Student: The binder covers a mostly helical face of a DUF4142 domain-containing protein from Cytophagales, along with an adjoining loop.

The target is: MASCQSNSYYNAMNTNQQRFDGWQEENAIFLTETHDQILLIEDLSELAQKSATLRETYLLAEDIEKEMADLQLSYQVEATIHRIKLASALSESSDKVLNKLETISDDNFDQVFLQYLKSELNDLQQEVIAYKKEGHNDRIRELADKVNDLIDDLNETKKQLS

The starting design, a minibinder with two helices, is: QDLEEIADEILERLREAMKQIREEMSELFDEWLEDEGSTEILRAFLELLAEYAALSQAWQAVYYYREQLAYEEAQQ

This is the structural model for those sequences.
């Protein structure tokens, strides 16, 4: 079991919790939680590029990984600006999702990947919409808006997500 | 084809390099928090972030090249 790596998320949350309260703590929670979601979507897409049985699934996974990698850079910059620690590895719960997909048979892989991808994109979108509405930091709201716009575009332009 | 395989190998190496830098940034972040006044620690952290950004750009460029190979194949 990769217990030391799965603790990176917990350590980031604890480090931030000890340093921030009020709105600053809310900002740290938002960035660390949605960063973990982005890491998971990126890792699911990387796995799909190795395990997909259909070319269209492979191509979707490439596009999603590319978009998540761009968001990853934005998160590293934003977290640095706010002195918020990000995890270097998936949370324990996210790691379980990835490991579960790794066990899916070839016959079902593409279908289960698409199910997980849609679910994770929807969950991420709900979090960024909530921060856009209720969040107190303009830069982080702008990042949330960027994420929301990306997910809207993906849902509109990628057949498998519509 | 050999070009697609080369691009895929480079993409994988870049992914691994970016993951490694994220780990290094996470560790250096802790040192930064213990000595927030240190210009040396801050400089080292920002150099890692700059390297990460450069690798991310390189990854995007190789990805674009890989995508063009797929497009050209479809046009045949």
């Amino acid at each position: 079991m990769a217990s030391c790596q799965s603790n990176s998320y917990y350590n980031a949350m604890n480090t931030n919790q000890q340093r921030f309260d009020g709105w600053q703590e809310e900002n740290a929670i938002f960035l660390t939680e949605t960063h973990d979601q982005i890491l998971l979507i990126e890792d699911l897409s990387e796995l799909a590029q190795k395990s997909a049985t259909l070319r269209e699934t492979y191509l979707l996974a490439e596009d999603i990984e590319k978009e998540m990698a761009d968001l990853q850079l934005s998160y590293q910059v934003e977290a640095t600006i706010h002195r918020i620690k990000l995890a270097s590895a998936l949370s324990e719960s996210s790691d379980k999702v990835l490991n579960k997909l790794e066990t899916i048979s070839d016959d079902n892989f593409d279908q289960v990947f698409l199910q997980y991808l849609k679910s994770e994109l929807n969950d991420l979108q709900q979090e960024v919409i909530a921060y856009k509405k209720e969040g107190h930091n303009d830069r982080i709201r702008e990042l949330a808006d960027k994420v929301n716009d990306l997910i809207d575009d993906l849902n509109e332009t990628k057949k498998q997500l519509s | 084809q050999d070009l697609e395989e080369i691009a895929d190998e480079i993409l994988e190496r870049l992914r691994e390099a970016m993951k490694q830098i994220r780990e290094e940034m996470s560790e250096l972040f802790d040192e930064w928090l213990e000595d927030e006044g240190s210009t040396e620690i801050l400089r080292a952290f920002l150099e890692l972030l700059a390297e990460y950004a450069a690798l991310s750009q390189a990854w995007q460029a190789v990805y674009y090249y890989r995508e063009q190979l797929a497009y050209e194949e479809a046009q045949q």

What is that surface like?

Tutor: Target E42, E46, E62 and E65 make an acidic region near K66. Farther along come the uncharged A69, L73, Q76, V77 and T80, then a loop carrying R83 and K85. All structures and binding effects here are computed, not measured. Each trial mutates the template, meaning the best design so far.

Student: The first trial makes F29W and Q60E. Binder F29 rests on target R83, I84 and K85, and Q60 hydrogen-bonds to the K66 backbone. Can the pair be regarded as beneficial?

Tutor: No, it is predicted to be strongly detrimental. The pose shifts, and W29 lies on target Q76 and T80 instead of the loop. E60 gains a salt bridge to K66 but sits near the acidic E67 and D70. Bulk or repulsion could be responsible.

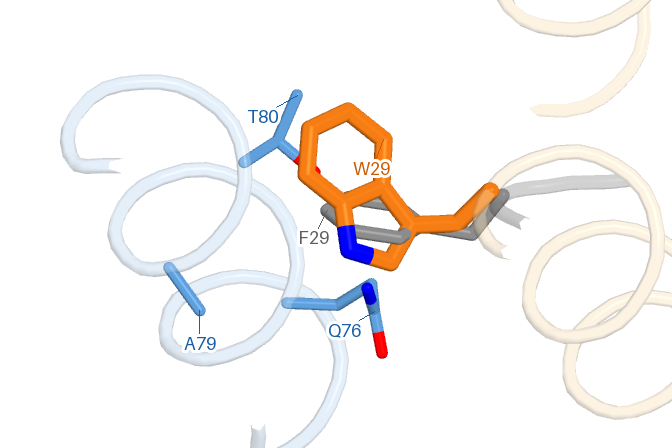
F29W near target Q76, A79 and T80, with the old binder laid onto the new pose, the old side chain gray, the new one orange and target residues blue. The close-ups each come from a single predicted structure, whose polar contacts are dashed; only those that persist from model to model count as bonds in the text.

Student: What's the verdict on F45D with L46V? Binder F45 lies against target T80, which L46 only grazes.

Tutor: Neutral, with predicted binding about unchanged. Neither new residue keeps a steady contact, but the pose shifts and binder M25 reaches target L73, perhaps compensating.

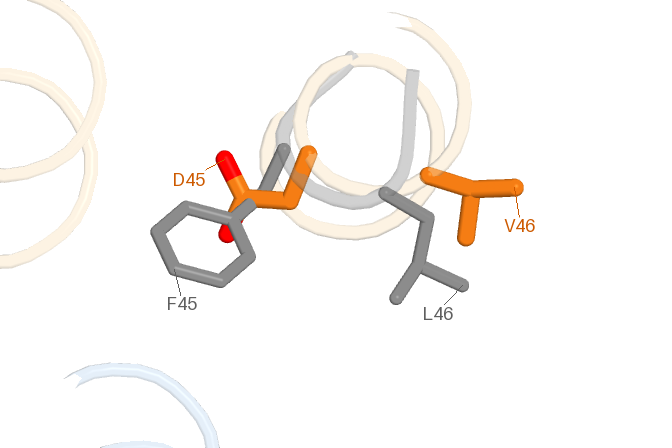
F45D and L46V, with the old binder laid onto the new pose and no target residue close enough to draw.

Student: Next come F29Q, L46F, Y52H and A53M. Binder F29 sits on the target loop, L46 grazes T80, Y52 contacts Q72 and L73, and A53 meets L73. Does this variant bind less well than the template?

Tutor: No, it is predicted to bind better, and becomes the template. Q29 hydrogen-bonds to target T80 and the I84 backbone, which phenylalanine's ring cannot do. F46 reaches V77, H52 stays on L73, and M53 brushes it. In the shifted pose, binder R22 gains a salt bridge to E42 and a hydrogen bond to Q72. No mutation can take sole credit.

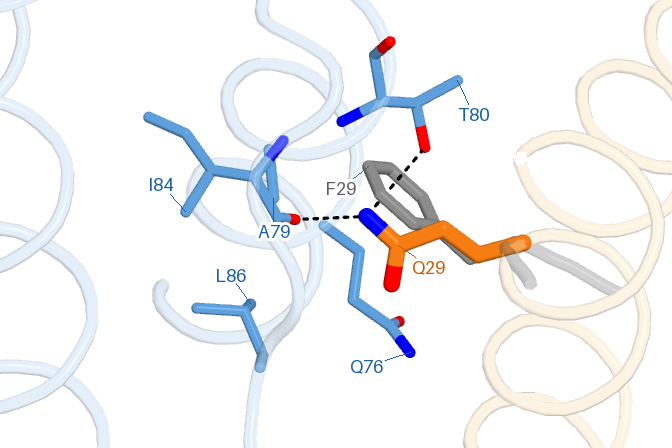
F29Q near target Q76, T80, I84 and L86, with the old binder laid onto the new pose.

Student: Now Q29M, L33D, F45L and W59R. Binder Q29 has those hydrogen bonds, L33 contacts target R83 and K85, F45 covers Q76, V77 and T80, and W59 lies on E62 and K66. Are these beneficial?

Tutor: No, the prediction is detrimental. D33 forms salt bridges with target R19 and R83, and R59 with E65. But M29 only rests on A79 and T80, and L45 loses steady contact. The new charge pairs may not repay the lost hydrogen bonds and aromatic packing.

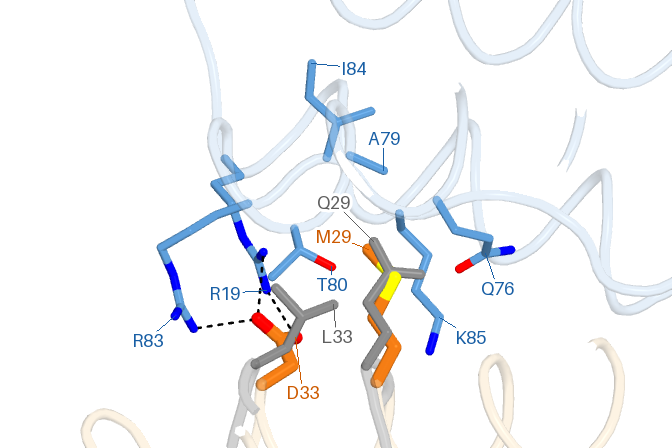
Q29M and L33D near target R19, A79, T80, R83 and I84.

Student: What about R15N, G37D, F45L and S56N? Binder R15 forms salt bridges with target E46 and E65, G37 has no steady contact, F45 covers the T80 patch, and S56 hydrogen-bonds to K66 and D70.

Tutor: Neutral in the prediction, so the template stays. N15 hydrogen-bonds to target E65 and N56 to K66, while D37 and L45 have no lasting partners. The R15 salt bridges seem dispensable.

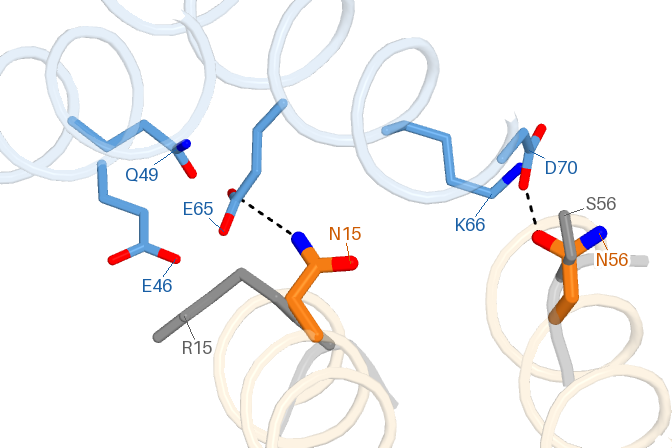
R15N and S56N near target E46, E65, K66 and D70.

Student: Binder L33 touches target R83 and K85, and W59 touches E62 and K66. Do L33W and W59Y weaken binding?

Tutor: No, the variant is expected to bind about as well. W33 lies on target T15 and R19 instead, and Y59 keeps K66. Both positions appear to have some latitude.

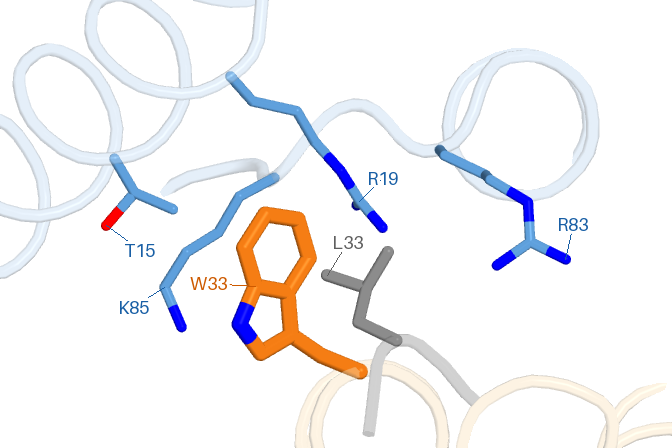
L33W near target T15, R19, R83 and K85.

Student: Can E4L with S26A be regarded as beneficial? Binder E4 has no steady contact, and S26 skims target Q76 and S88.

Tutor: No, it is predicted to be inconsequential. L4 finds no partner and A26 still skims Q76, so probably little is gained or lost.

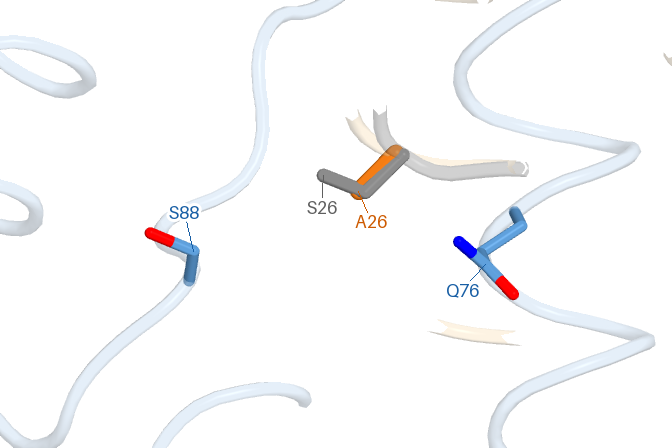
S26A near target Q76 and S88.

Student: What's the verdict on R15L with Q60Y? Binder R15 pairs with target E46 and E65, and Q60 hardly reaches K66.

Tutor: Favourable: predicted binding improves, and this becomes the template. L15 lies against target E65 and K66, while Y60 and binder M18 also settle on K66. Binder K19 gains a salt bridge to D43. Lysine has a long hydrocarbon stem, and covering it plausibly outweighs the lost, water-exposed salt bridges, though the two mutations can't be separated.

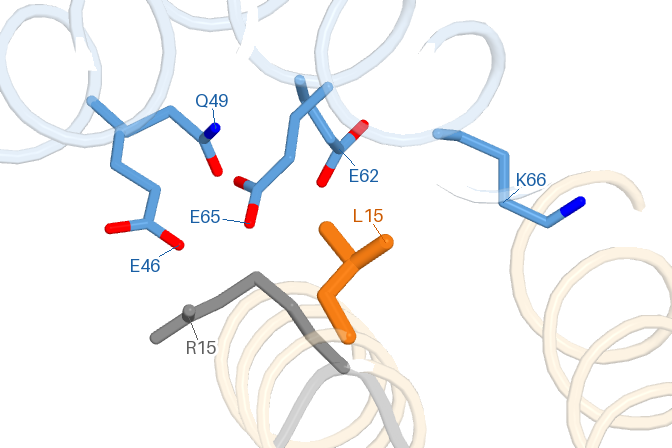
R15L near target E46, E62, E65 and K66.

Student: Next are D8W, R22K, E36M and Y63M. Binder D8 pairs with target R55 and touches Y58. R22 pairs with E42, rests on A69 and hydrogen-bonds to Q72 and the Q76 backbone. E36 pairs with R83, and Y63 grazes E62 and D63. Does this variant bind less well?

Tutor: Yes, far less well in the prediction. W8 lies on target Y58 and L59, M36 on R83 and M63 on E62, but the salt bridges from positions 8 and 36 vanish. K22 keeps E42 and Q72 yet misses the Q76 backbone, perhaps because lysine lacks arginine's broad, forked tip. Any of these losses could contribute.

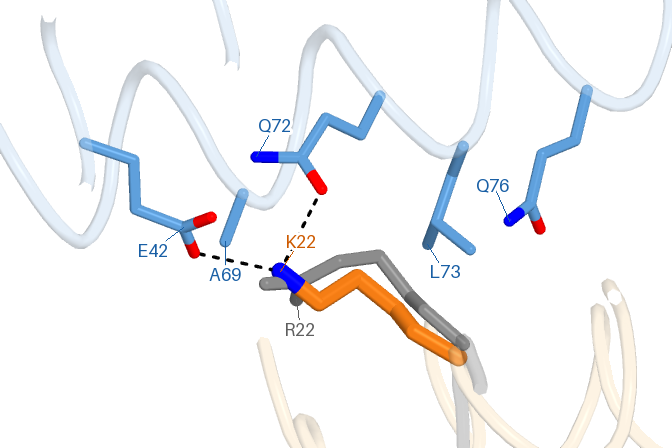
R22K near target E42, A69, Q72, L73 and Q76.

Student: In this template binder E4 has a salt bridge to target R55, and E36 to R83. Are E4D and E36L beneficial?

Tutor: No, they are computed to be inconsequential. The shorter D4 loses R55, while L36 still leans on R83. Neither bridge seems essential, which makes E36M a less likely culprit in the previous trial.

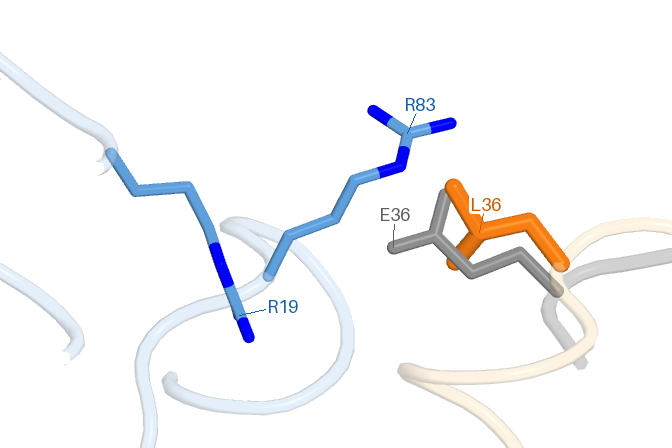
E36L near target R19 and R83.

Student: And the verdict on L15M with L49Y? Binder L15 contacts target E65 and K66, and L49 contacts L73 and V77.

Tutor: Neutral, with much the same predicted binding. Both replacements keep those partners, suggesting that other sizeable, uncharged side chains can do the same job.

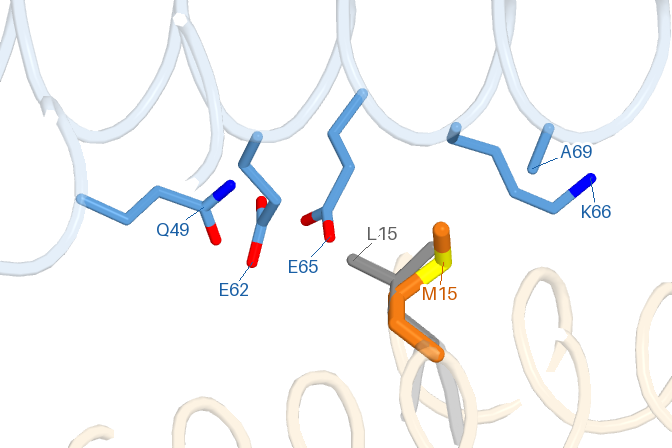
L15M near target E62, E65, K66 and A69.

Student: Do L15K and F45N make the design bind less well? Binder L15 sits on target E65 and K66, and F45 on Q76 and T80.

Tutor: Yes, predicted binding is much weaker. K15 forms a salt bridge with target E65 but leaves K66, and N45 scarcely reaches T80. The bridges from binder D8 to R55 and K19 to D43 also go. Lost packing may be the cause, but arginine at 15 and aspartate at 45 were tolerated in earlier settings, so polarity alone doesn't explain it.

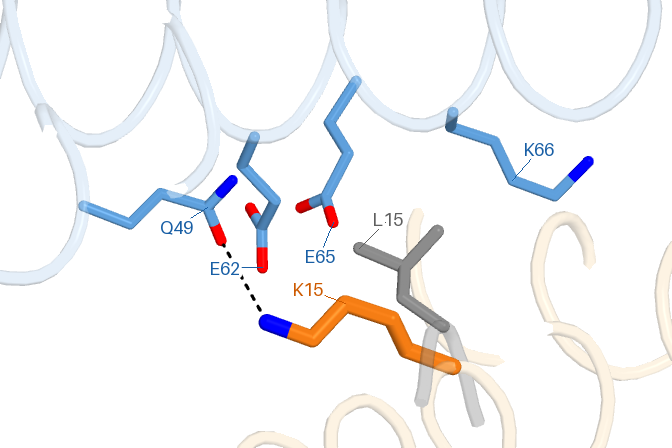
L15K near target Q49, E62, E65 and K66.

Student: Binder Y60 rests on target K66, and Y63 grazes E62 and D63. Can Y60W with Y63V be called beneficial?

Tutor: No, it makes little predicted difference. W60 only brushes target K66 and E67, and V63 has no steady contact. Close packing by these tyrosines is apparently not essential.

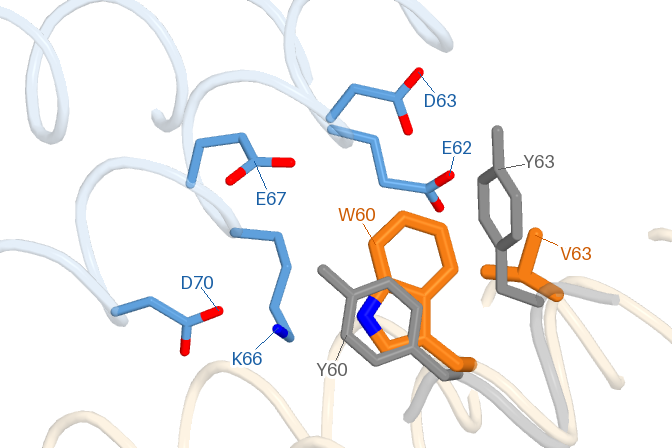
Y60W and Y63V near target E62, D63, K66 and E67.

Student: What's the verdict on W59L with R66K? Binder W59 covers target E62 and K66, and binder R66 pairs with E62 while lying near the like-charged R55.

Tutor: Unfavourable, with weaker predicted binding. The new lysine keeps both charge interactions. L59 holds target K66 but not E62, and binder M18 and S56 lose K66. Thinner coverage of that lysine may matter, though neither mutation is isolated.

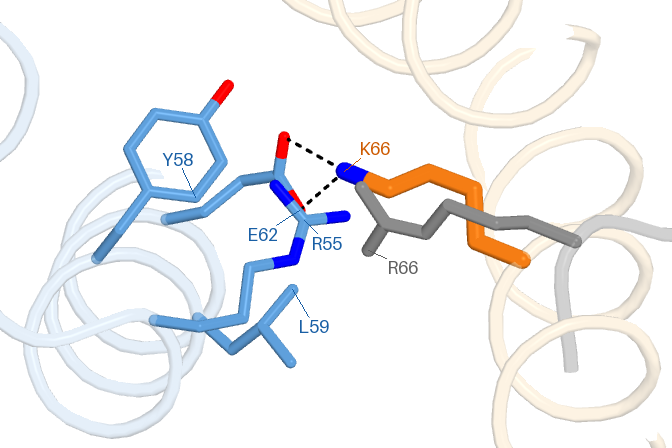
R66K near target R55, Y58, L59 and E62.

Student: Now R22E and Y60F. Binder R22 engages target E42, A69, Q72 and Q76, and Y60 lies on K66. Does this variant bind less well?

Tutor: Yes, it is predicted to bind far less well. F60 keeps target K66. E22 still touches A69 and Q72, but loses the hydrogen bonds and puts negative charge beside E42. That reversal is the likelier cause.

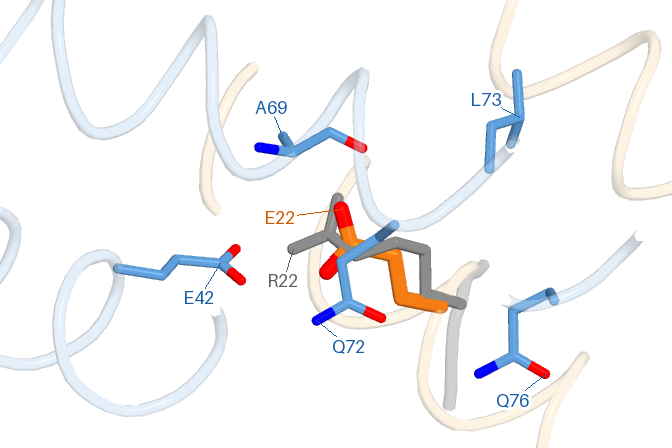
R22E near target E42, A69, Q72 and Q76.

Student: Are L11I and W59M beneficial? Binder L11 skims target E62, and W59 contacts E62 and K66.

Tutor: No, they are expected to be inconsequential. I11 settles on target E62 and M59 keeps K66. Binder M18 loses K66, but Y60 adds a hydrogen bond to it and Y63 moves against it, possibly compensating. Position 59 apparently need not be aromatic.

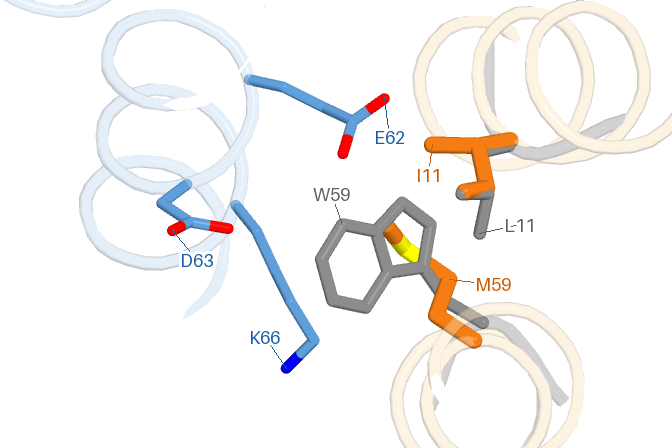
W59M and L11I near target E62, D63 and K66.

Student: What's the verdict on E36P with Y65L? Binder E36 pairs with target R83, and Y65 has no steady contact.

Tutor: Neutral. Predicted binding is about unchanged. P36, in the binder's loop, only brushes R83, and L65 finds no partner. Again that salt bridge looks optional.

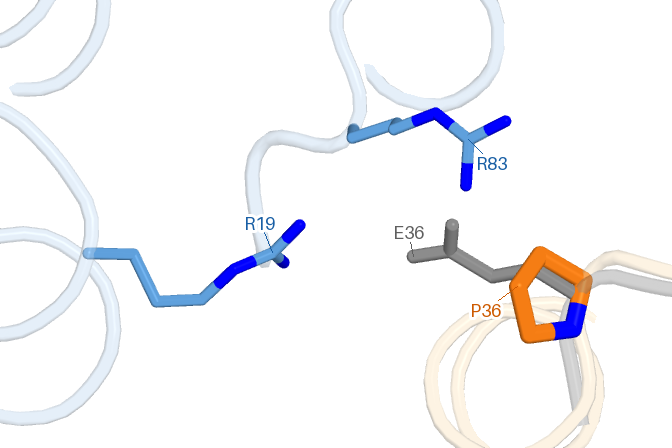
E36P near target R19 and R83.

Student: That ends the trials. Which design is best overall?

Tutor: The template carrying R15L, F29Q, L46F, Y52H, A53M and Q60Y. Its interface is confidently modelled, and it is predicted to bind far better than the start.

Its sequence is: QDLEEIADEILERLLEAMKQIREEMSELQDEWLEDEGSTEILRAFFELLAEHMALSQAWYAVYYYREQLAYEEAQQ

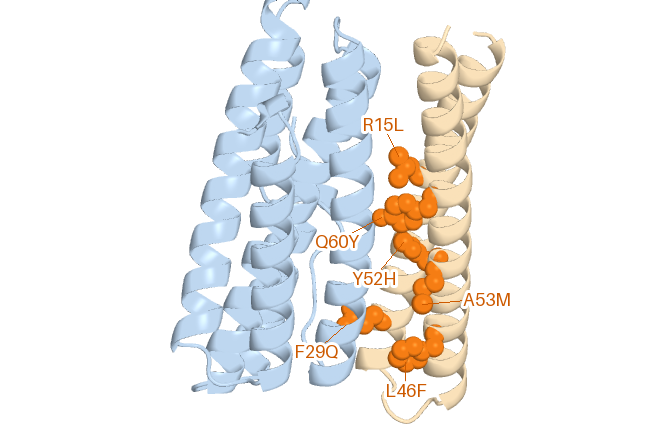
The whole final complex, with the target pale blue, the binder pale orange and side chains that differ from the start as orange spheres.

Student: So what does this target want from a binder?

Tutor: Mutations came in groups, so each preference is an inference. The predictions favour arginine at binder 22, reaching target E42, Q72 and the Q76 backbone, and glutamine at 29, hydrogen-bonding to T80 and the I84 backbone. They favour uncharged packing around target K66: leucine or methionine at 15, tryptophan or methionine at 59, and tyrosine or tryptophan at 60. Binder M25, F45, L49 and H52 cover the strip from target L73 to T80, with tyrosine also acceptable at 49. Binder 4 and 36 are permissive despite their salt bridges.

The predictions disfavour designs with lysine or glutamate at 22, tryptophan or methionine at 29, glutamate at 60, L15K with F45N, or W59L with R66K. Above all, they argue against trading packing or hydrogen bonds for a new salt bridge merely because the surface is charged.